User: How does a nanobody grip a surface where greasy side chains and exposed backbone lie beside both acidic and basic residues? My target is a YCII-related domain-containing protein.

Target: MTSEEHIEGLEGWFQPWNEHDLAARPLLKIGGTYTIYTGRLTEGEVATLGRLLLGLPGARPGSMGFFSDSSGDPCLEASFEPSGITIEGQASSEQWTAWDIAFRTAVEKAKLPRFPA

Starting nanobody: QLQLQESGPGLVKPSETLSLTCTVSGGPVSGILVRLGWIRQPPGKGLEWIGHILNSFYTKYNPSLENRVTISVDTSKNQFSLKLSSVTAADTAVYYCARSDDGDDSSDGLDFDYRGQGTLVTVSS

Co-folded model of the target and the binder:
Amino acid sequence: MTSEEHIEGLEGWFQPWNEHDLAARPLLKIGGTYTIYTGRLTEGEVATLGRLLLGLPGARPGSMGFFSDSSGDPCLEASFEPSGITIEGQASSEQWTAWDIAFRTAVEKAKLPRFPA
Amino acid sequence: QLQLQESGPGLVKPSETLSLTCTVSGGPVSGILVRLGWIRQPPGKGLEWIGHILNSFYTKYNPSLENRVTISVDTSKNQFSLKLSSVTAADTAVYYCARSDDGDDSSDGLDFDYRGQGTLVTVSS
């Protein structure tokens, strides 16, 4: 493990709804919440979170979706909830890993308020 | 070719709830940085911002109306709505639904990229 891969405060704040879903292959069933104090964000912070979501792997302009399946539908969809940012769908391990890492990095860089990690 | 169309009753009795729906075509209502709003123009007066919802999550309302207004989104119908409770004759106006896709906050709340044709709502007994 390289030293630049440690990003303080990110471990454990993604709360999967079903831990068994993350064990499946070749497609993972994704469902869970990143605990961010979305209910306490200012309008400007909500917009910042929106811009950072549009910068993530597979982002689809004008939607809450990421990546495309063979039918052209989104593989993953995000949602703003009082409990945080939810993410749901089906994706390859490679898609999910890239998305999860990028999201965690972007949120840490933006210093958005989160629930205690 | 994004388009917005207001619908709802043109006549509402005092003390009742004004309810309007905006149907969106050419783009989804639930998108990142999508701001959906309502504005109105009372007879002989300028435009007045009612409120908006950003990212289908963050609502902000005109303080003069905030305890009477609700904006909500229906993703399944690709619509968003306005409910304004306890109406009086002062709520008679042309109502417009509106949208912008860049997430920018306008200082007066009236700077939208798209606007419907407007629908007259008269509050009268």

Advisor: It has to cover the nonpolar surface while leaving charged groups with water or a partner. The structures here are models, so every effect on binding is computed rather than measured. Numbering is sequential along each chain, with no antibody scheme.

User: Binder Asn55, in CDR2, touches target Val46 and Phe80 and hydrogen-bonds to Val46's backbone, while binder Tyr58 lies against target Thr42, Glu43 and Val46. Does threonine in place of Asn55, with lysine in place of Tyr58, improve or worsen binding?

Advisor: It greatly worsens predicted binding. No reliable pose emerges, so contacts cannot say which mutation is responsible. The starting design remains the incumbent, the best so far, on which the next round builds.

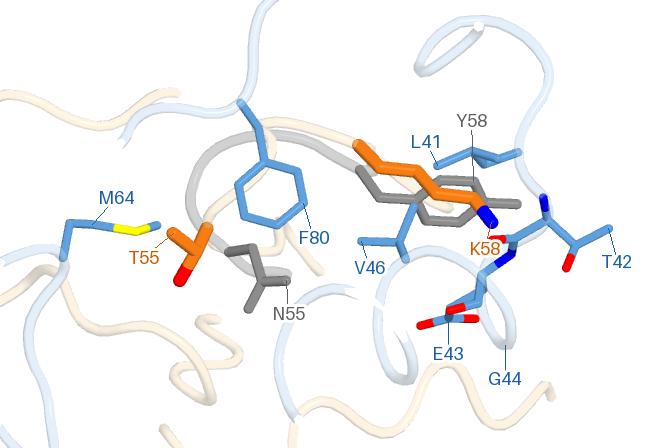
Threonine in place of Asn55 and lysine in place of Tyr58, overlaid on the earlier pose near target Glu43, Val46 and Phe80, with old side chains gray, new ones orange and target residues blue. The close-ups each come from a single predicted structure, whose polar contacts are dashed; the text counts only contacts that most of the models share.

User: Gly103, in CDR3, only grazes target Ala47 and Arg51. Does aspartate in place of Gly103 tend to improve or spoil binding?

Advisor: It is predicted to improve it, and this becomes the incumbent. Asp103 forms a salt bridge with target Arg51 while binder Asp104 loses its own, so the new carboxylate may be better placed. CDR1 also shifts, gaining contacts that include binder Pro28 with target Ser63.

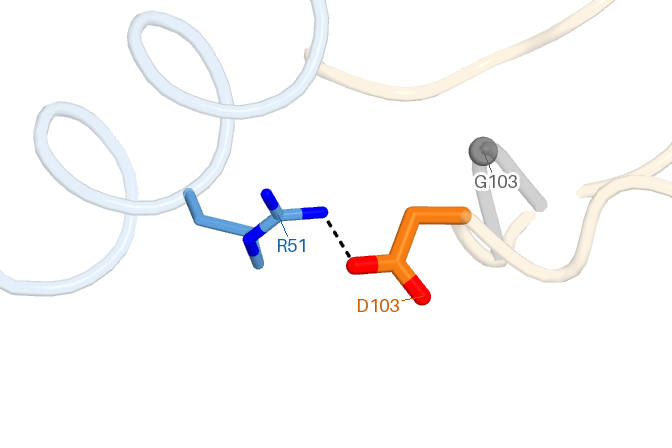
Aspartate in place of Gly103, with target Arg51.

User: Binder Gly31 brushes target Gly62, Ser63 and Met64, and binder Leu54 rests on target Val46 and Ala47. I need something at least as good as the incumbent. Does histidine in place of Gly31, with asparagine in place of Leu54, clear that bar?

Advisor: No, the prediction falls far short, with no dependable pose. Crowding at 31 or lost hydrophobic contact at 54 could be responsible.

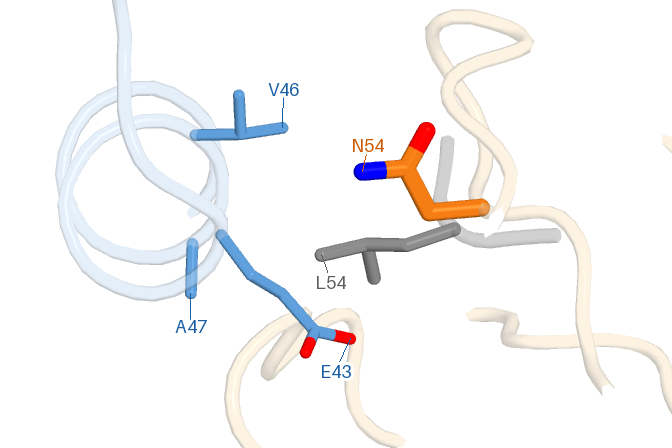
Asparagine in place of binder Leu54, overlaid on the earlier pose near target Glu43, Val46 and Ala47.

User: Ile32, in CDR1, sits among target Gly50, Leu53, Leu54, Met64 and Phe66. Can phenylalanine in place of Ile32 be regarded as beneficial?

Advisor: Yes, it is beneficial in the model and is carried forward. The ring keeps those contacts and a backbone hydrogen bond to target Ser63, and also reaches target Ala78 and Phe80. It probably fills this hydrophobic pocket more completely.

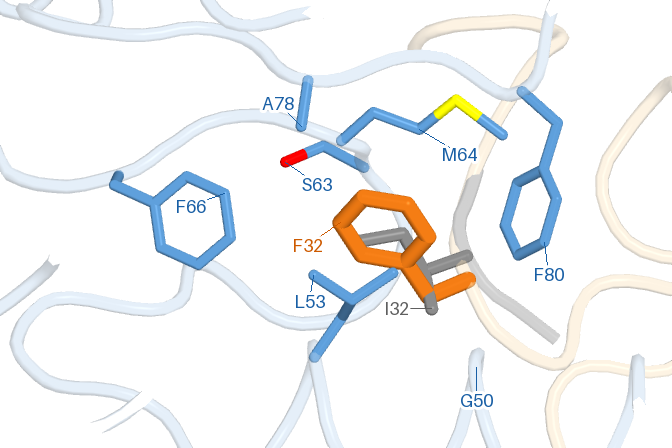
Phenylalanine in place of Ile32, among target Leu53, Met64, Phe66, Ala78 and Phe80.

User: Binder Ser30 leans on target Met64. Would I regret ordering tyrosine in place of Ser30?

Advisor: Probably, as predicted binding gets worse. Tyrosine still touches only Met64, and binder Pro28 loses target Ser63, suggesting that the bulk disturbs the loop for no return.

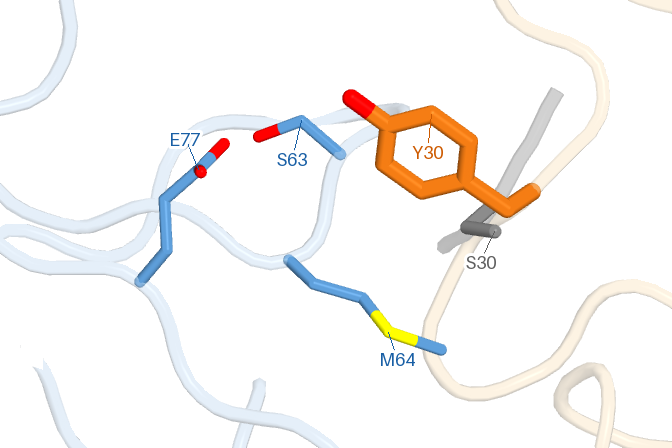
Tyrosine in place of Ser30, near target Ser63, Met64 and Glu77.

User: Binder Asp105 has no lasting contact with the target. Would glutamate in place of Asp105 make the binder better?

Advisor: Probably not; predicted binding looks about the same, so aspartate stays. The longer side chain approaches target Glu43, a like charge, at no evident cost.

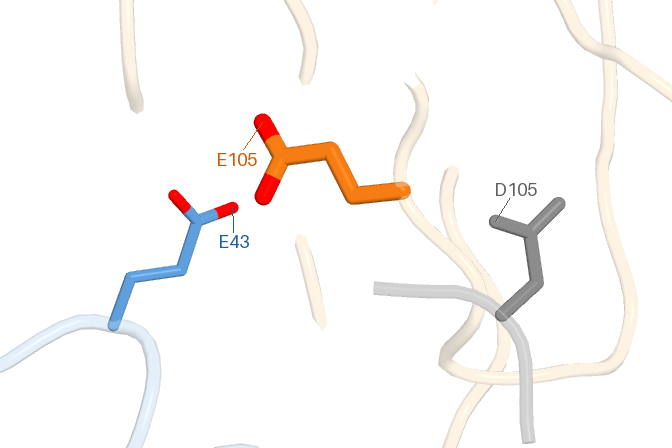
Glutamate in place of Asp105 near target Glu43, with the old binder overlaid on the new pose.

User: Binder Ser30 contacts target Met64, which binder Ser56 only skims. Does tyrosine in place of Ser30, with glycine in place of Ser56, improve or worsen binding?

Advisor: It sharply worsens computed binding. Tyr30 keeps Met64, Gly56 has no stable partner, and binder Pro28 slips from target Ser63 to Gly62. The drop exceeds that for tyrosine alone, perhaps because glycine loosens CDR2.

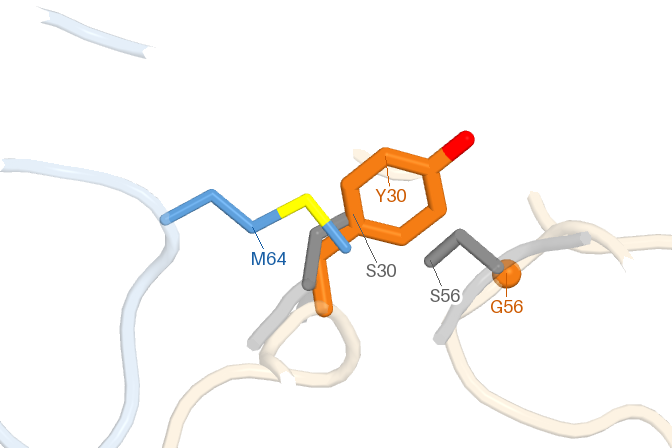
Tyrosine in place of Ser30 and glycine in place of Ser56, with target Met64.

User: Binder Asn55 still hydrogen-bonds to target Val46 and touches Phe80. Does threonine in place of Asn55, alone, tend to improve or spoil binding?

Advisor: It seems to do neither in the model, and is not kept. Threonine holds only Phe80, so the hydrogen bond looks dispensable. That casts suspicion on Lys58 in the first round, although the background has since changed.

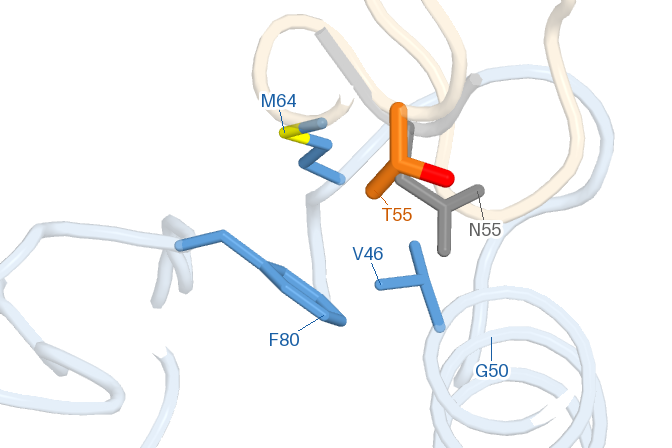
Threonine in place of Asn55, near target Val46 and Phe80.

User: Binder Phe57 covers target Thr38, Val46, Phe80 and Glu81. Does leucine in place of Phe57 at least match the incumbent?

Advisor: No, it is predicted to fall short. Leucine loses Glu81 and keeps the rest. A broad, flat ring may cover this patch better than a branched chain.

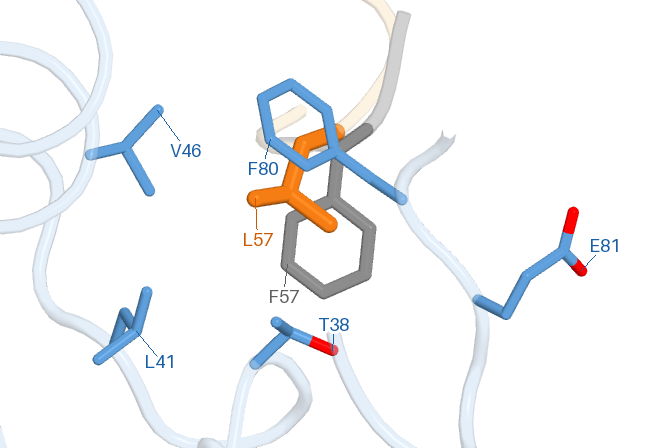
Leucine in place of Phe57, near target Thr38, Val46, Phe80 and Glu81.

User: Binder Arg35, initially salt-bridged to target Glu43, now scarcely reaches it, while binder Asn55 holds target Val46 and Phe80. Is tyrosine in place of Arg35, with serine in place of Asn55, beneficial?

Advisor: Yes, the pair improves predicted binding and joins the incumbent. Tyr35 only grazes target Glu43 and Ala47, and Ser55 keeps Phe80 but loses Val46. These contacts do not explain the gain, and neither mutation can be credited alone.

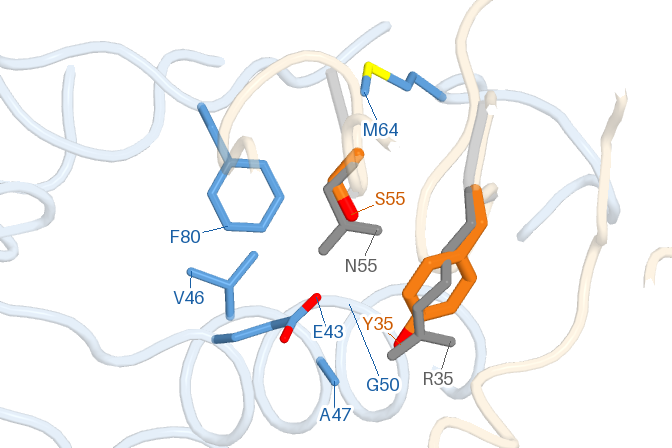
Tyrosine in place of Arg35 and serine in place of Asn55, near target Glu43, Val46, Ala47 and Phe80.

User: Binder Gly31 sits lightly against target Gly62, Ser63 and Met64. Is leucine in place of Gly31 something I'd regret?

Advisor: Probably; modelled binding weakens. Leucine presses against Gly62 and Ser63, but the hydrogen bonds from binder Phe32 to target Ser63 and from binder Arg99 to target Gly62 disappear, as does binder Pro28's contact. The side chain likely pushes the two loops apart.

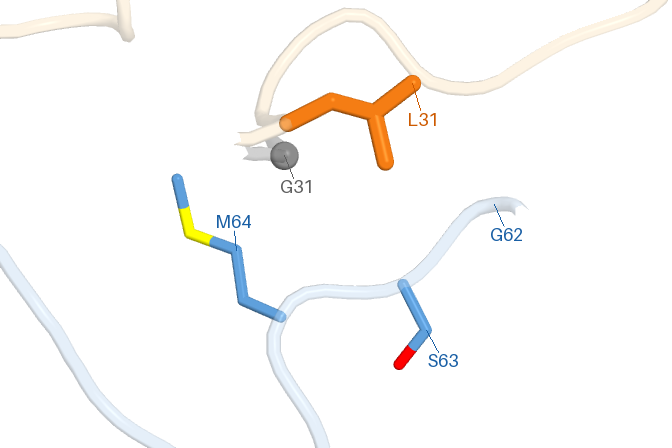
Leucine in place of Gly31, beside target Gly62, Ser63 and Met64.

User: Binder Phe57 now rests on target Thr38, Val46 and Phe80. Would asparagine in place of Phe57 make the binder better?

Advisor: Probably not; the prediction looks worse. Only the Phe80 contact survives. A small polar amide presumably covers this largely nonpolar patch poorly.

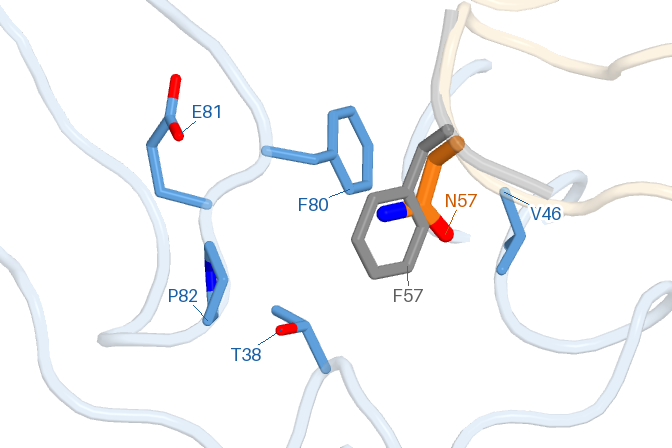
Asparagine in place of Phe57, near target Thr38, Val46 and Phe80.

User: Binder Gly31 skims the target's Gly62 to Met64 loop, and binder Leu33 lies along target Ala47, Gly50, Arg51 and Leu54. Does glutamine in place of Gly31, with tryptophan in place of Leu33, improve or worsen binding?

Advisor: Predicted binding is far worse, and no trustworthy pose appears. Both add bulk where space may be tight, but their effects cannot be separated.

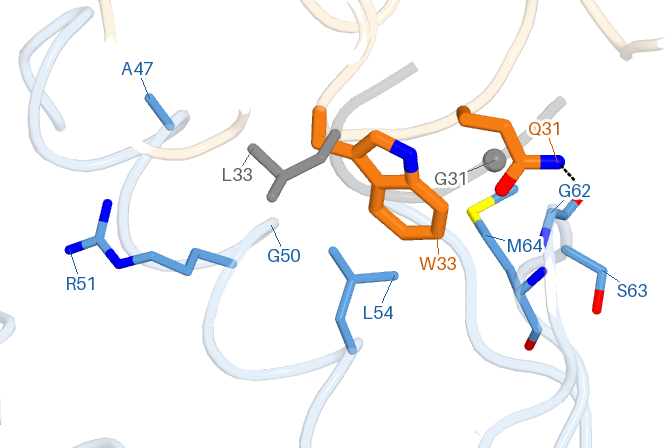
Glutamine in place of Gly31 and tryptophan in place of Leu33, overlaid on the earlier pose near target Gly50, Arg51 and Ser63.

User: Binder Phe57 meets target Thr38, Val46 and Phe80, and binder Tyr58 meets target Thr42, Glu43 and Val46. Does valine in place of Phe57, with phenylalanine in place of Tyr58, tend to improve or spoil binding?

Advisor: It is expected to spoil it. Phe58 keeps tyrosine's partners, whereas Val57 loses Thr38, making the smaller residue at 57 the likelier cause.

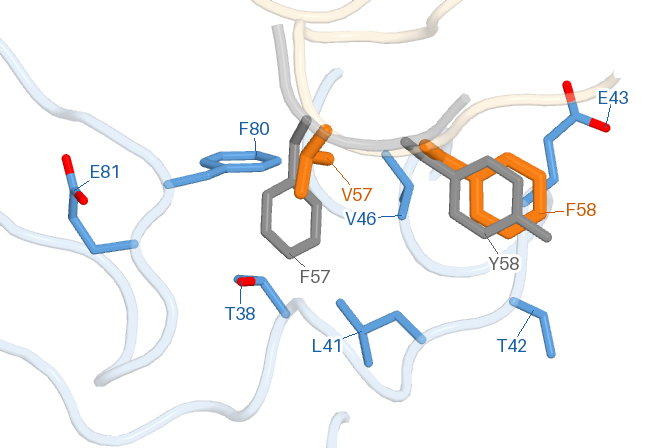
Valine in place of Phe57 and phenylalanine in place of Tyr58, near target Thr38, Glu43, Val46 and Phe80.

User: Binder Ser56 hardly reaches target Met64, and Tyr58 has the same partners as before. Does alanine in place of Ser56, with phenylalanine in place of Tyr58, meet the incumbent's standard?

Advisor: Yes, it roughly matches it in the prediction, without replacing it. Contacts are unchanged, suggesting that neither hydroxyl matters much and that valine caused the previous loss.

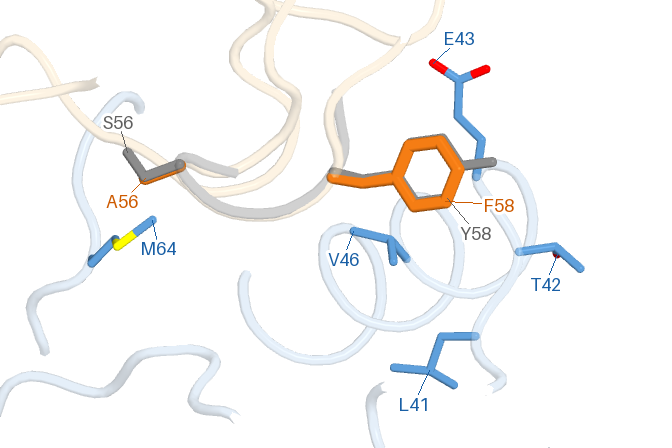
Alanine in place of Ser56 and phenylalanine in place of Tyr58, near target Thr42, Glu43, Val46 and Met64.

User: Binder Phe32 fills the pocket as far as target Ala78 and Phe80, and Tyr58 still lies on target Thr42, Glu43 and Val46. Is isoleucine in place of Phe32, with lysine in place of Tyr58, beneficial?

Advisor: No, it is strongly detrimental in the model. Ile32 loses target Phe66, Ala78 and Phe80, and the hydrogen bonds to target Ser63 and Gly62 vanish. Lys58 keeps tyrosine's partners and adds a hydrogen bond to target Leu41's backbone. Undoing the pocket gain probably hurts, while lysine's share is uncertain.

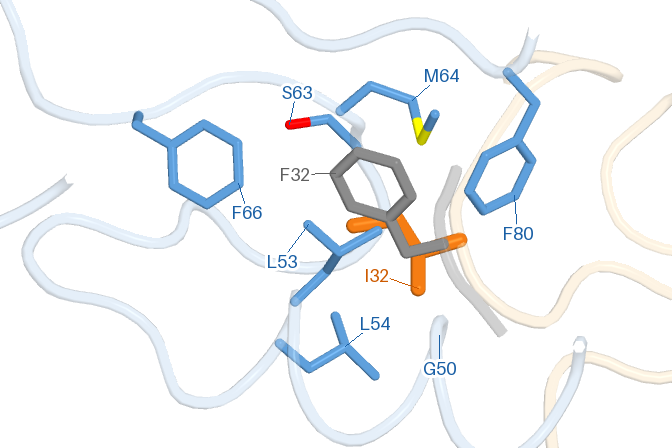
Isoleucine in place of Phe32, among target Leu53, Met64, Phe66 and Phe80.

User: Which design comes out best?

Advisor: The one with phenylalanine in place of Ile32, tyrosine in place of Arg35, serine in place of Asn55 and aspartate in place of Gly103. It is predicted to bind far better than the start, with a confidently modelled interface.

Final nanobody: QLQLQESGPGLVKPSETLSLTCTVSGGPVSGFLVYLGWIRQPPGKGLEWIGHILSSFYTKYNPSLENRVTISVDTSKNQFSLKLSSVTAADTAVYYCARSDDDDDSSDGLDFDYRGQGTLVTVSS

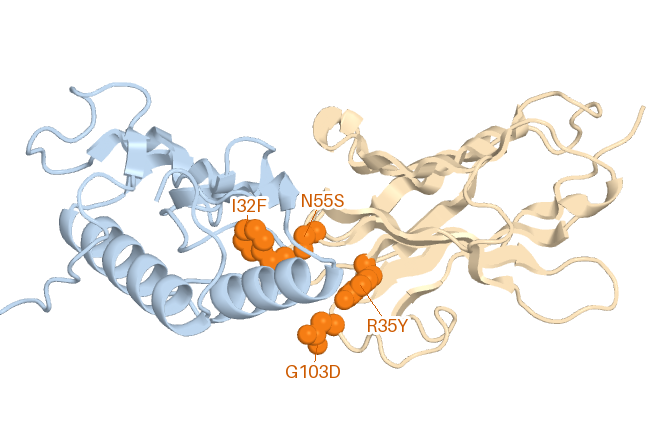
The final complex, with the target pale blue, the binder pale orange and side chains that differ from the start as orange spheres.

User: What does this target want from a binder?

Advisor: The predictions favor a hydrophobic center, with binder Phe32 in the pocket, Phe57 over target Thr38, Val46 and Phe80, and an aromatic ring at 58. Binder Leu33 and Leu54 line the target helix, though neither is varied alone. Around that center, binder Asp103 pairs with target Arg51, and binder His52 and Lys60 meet target Glu43. Binder Tyr35 and Ser55 are favored as a pair.

They also favor keeping binder Ser30 and Gly31 small, with glycine apparently leaving room for hydrogen bonds to the target backbone at Gly62 and Ser63. They argue against bulk at those two binder positions, against smaller side chains at 32 or 57 and, less certainly, against glycine at 56 or lysine at 58.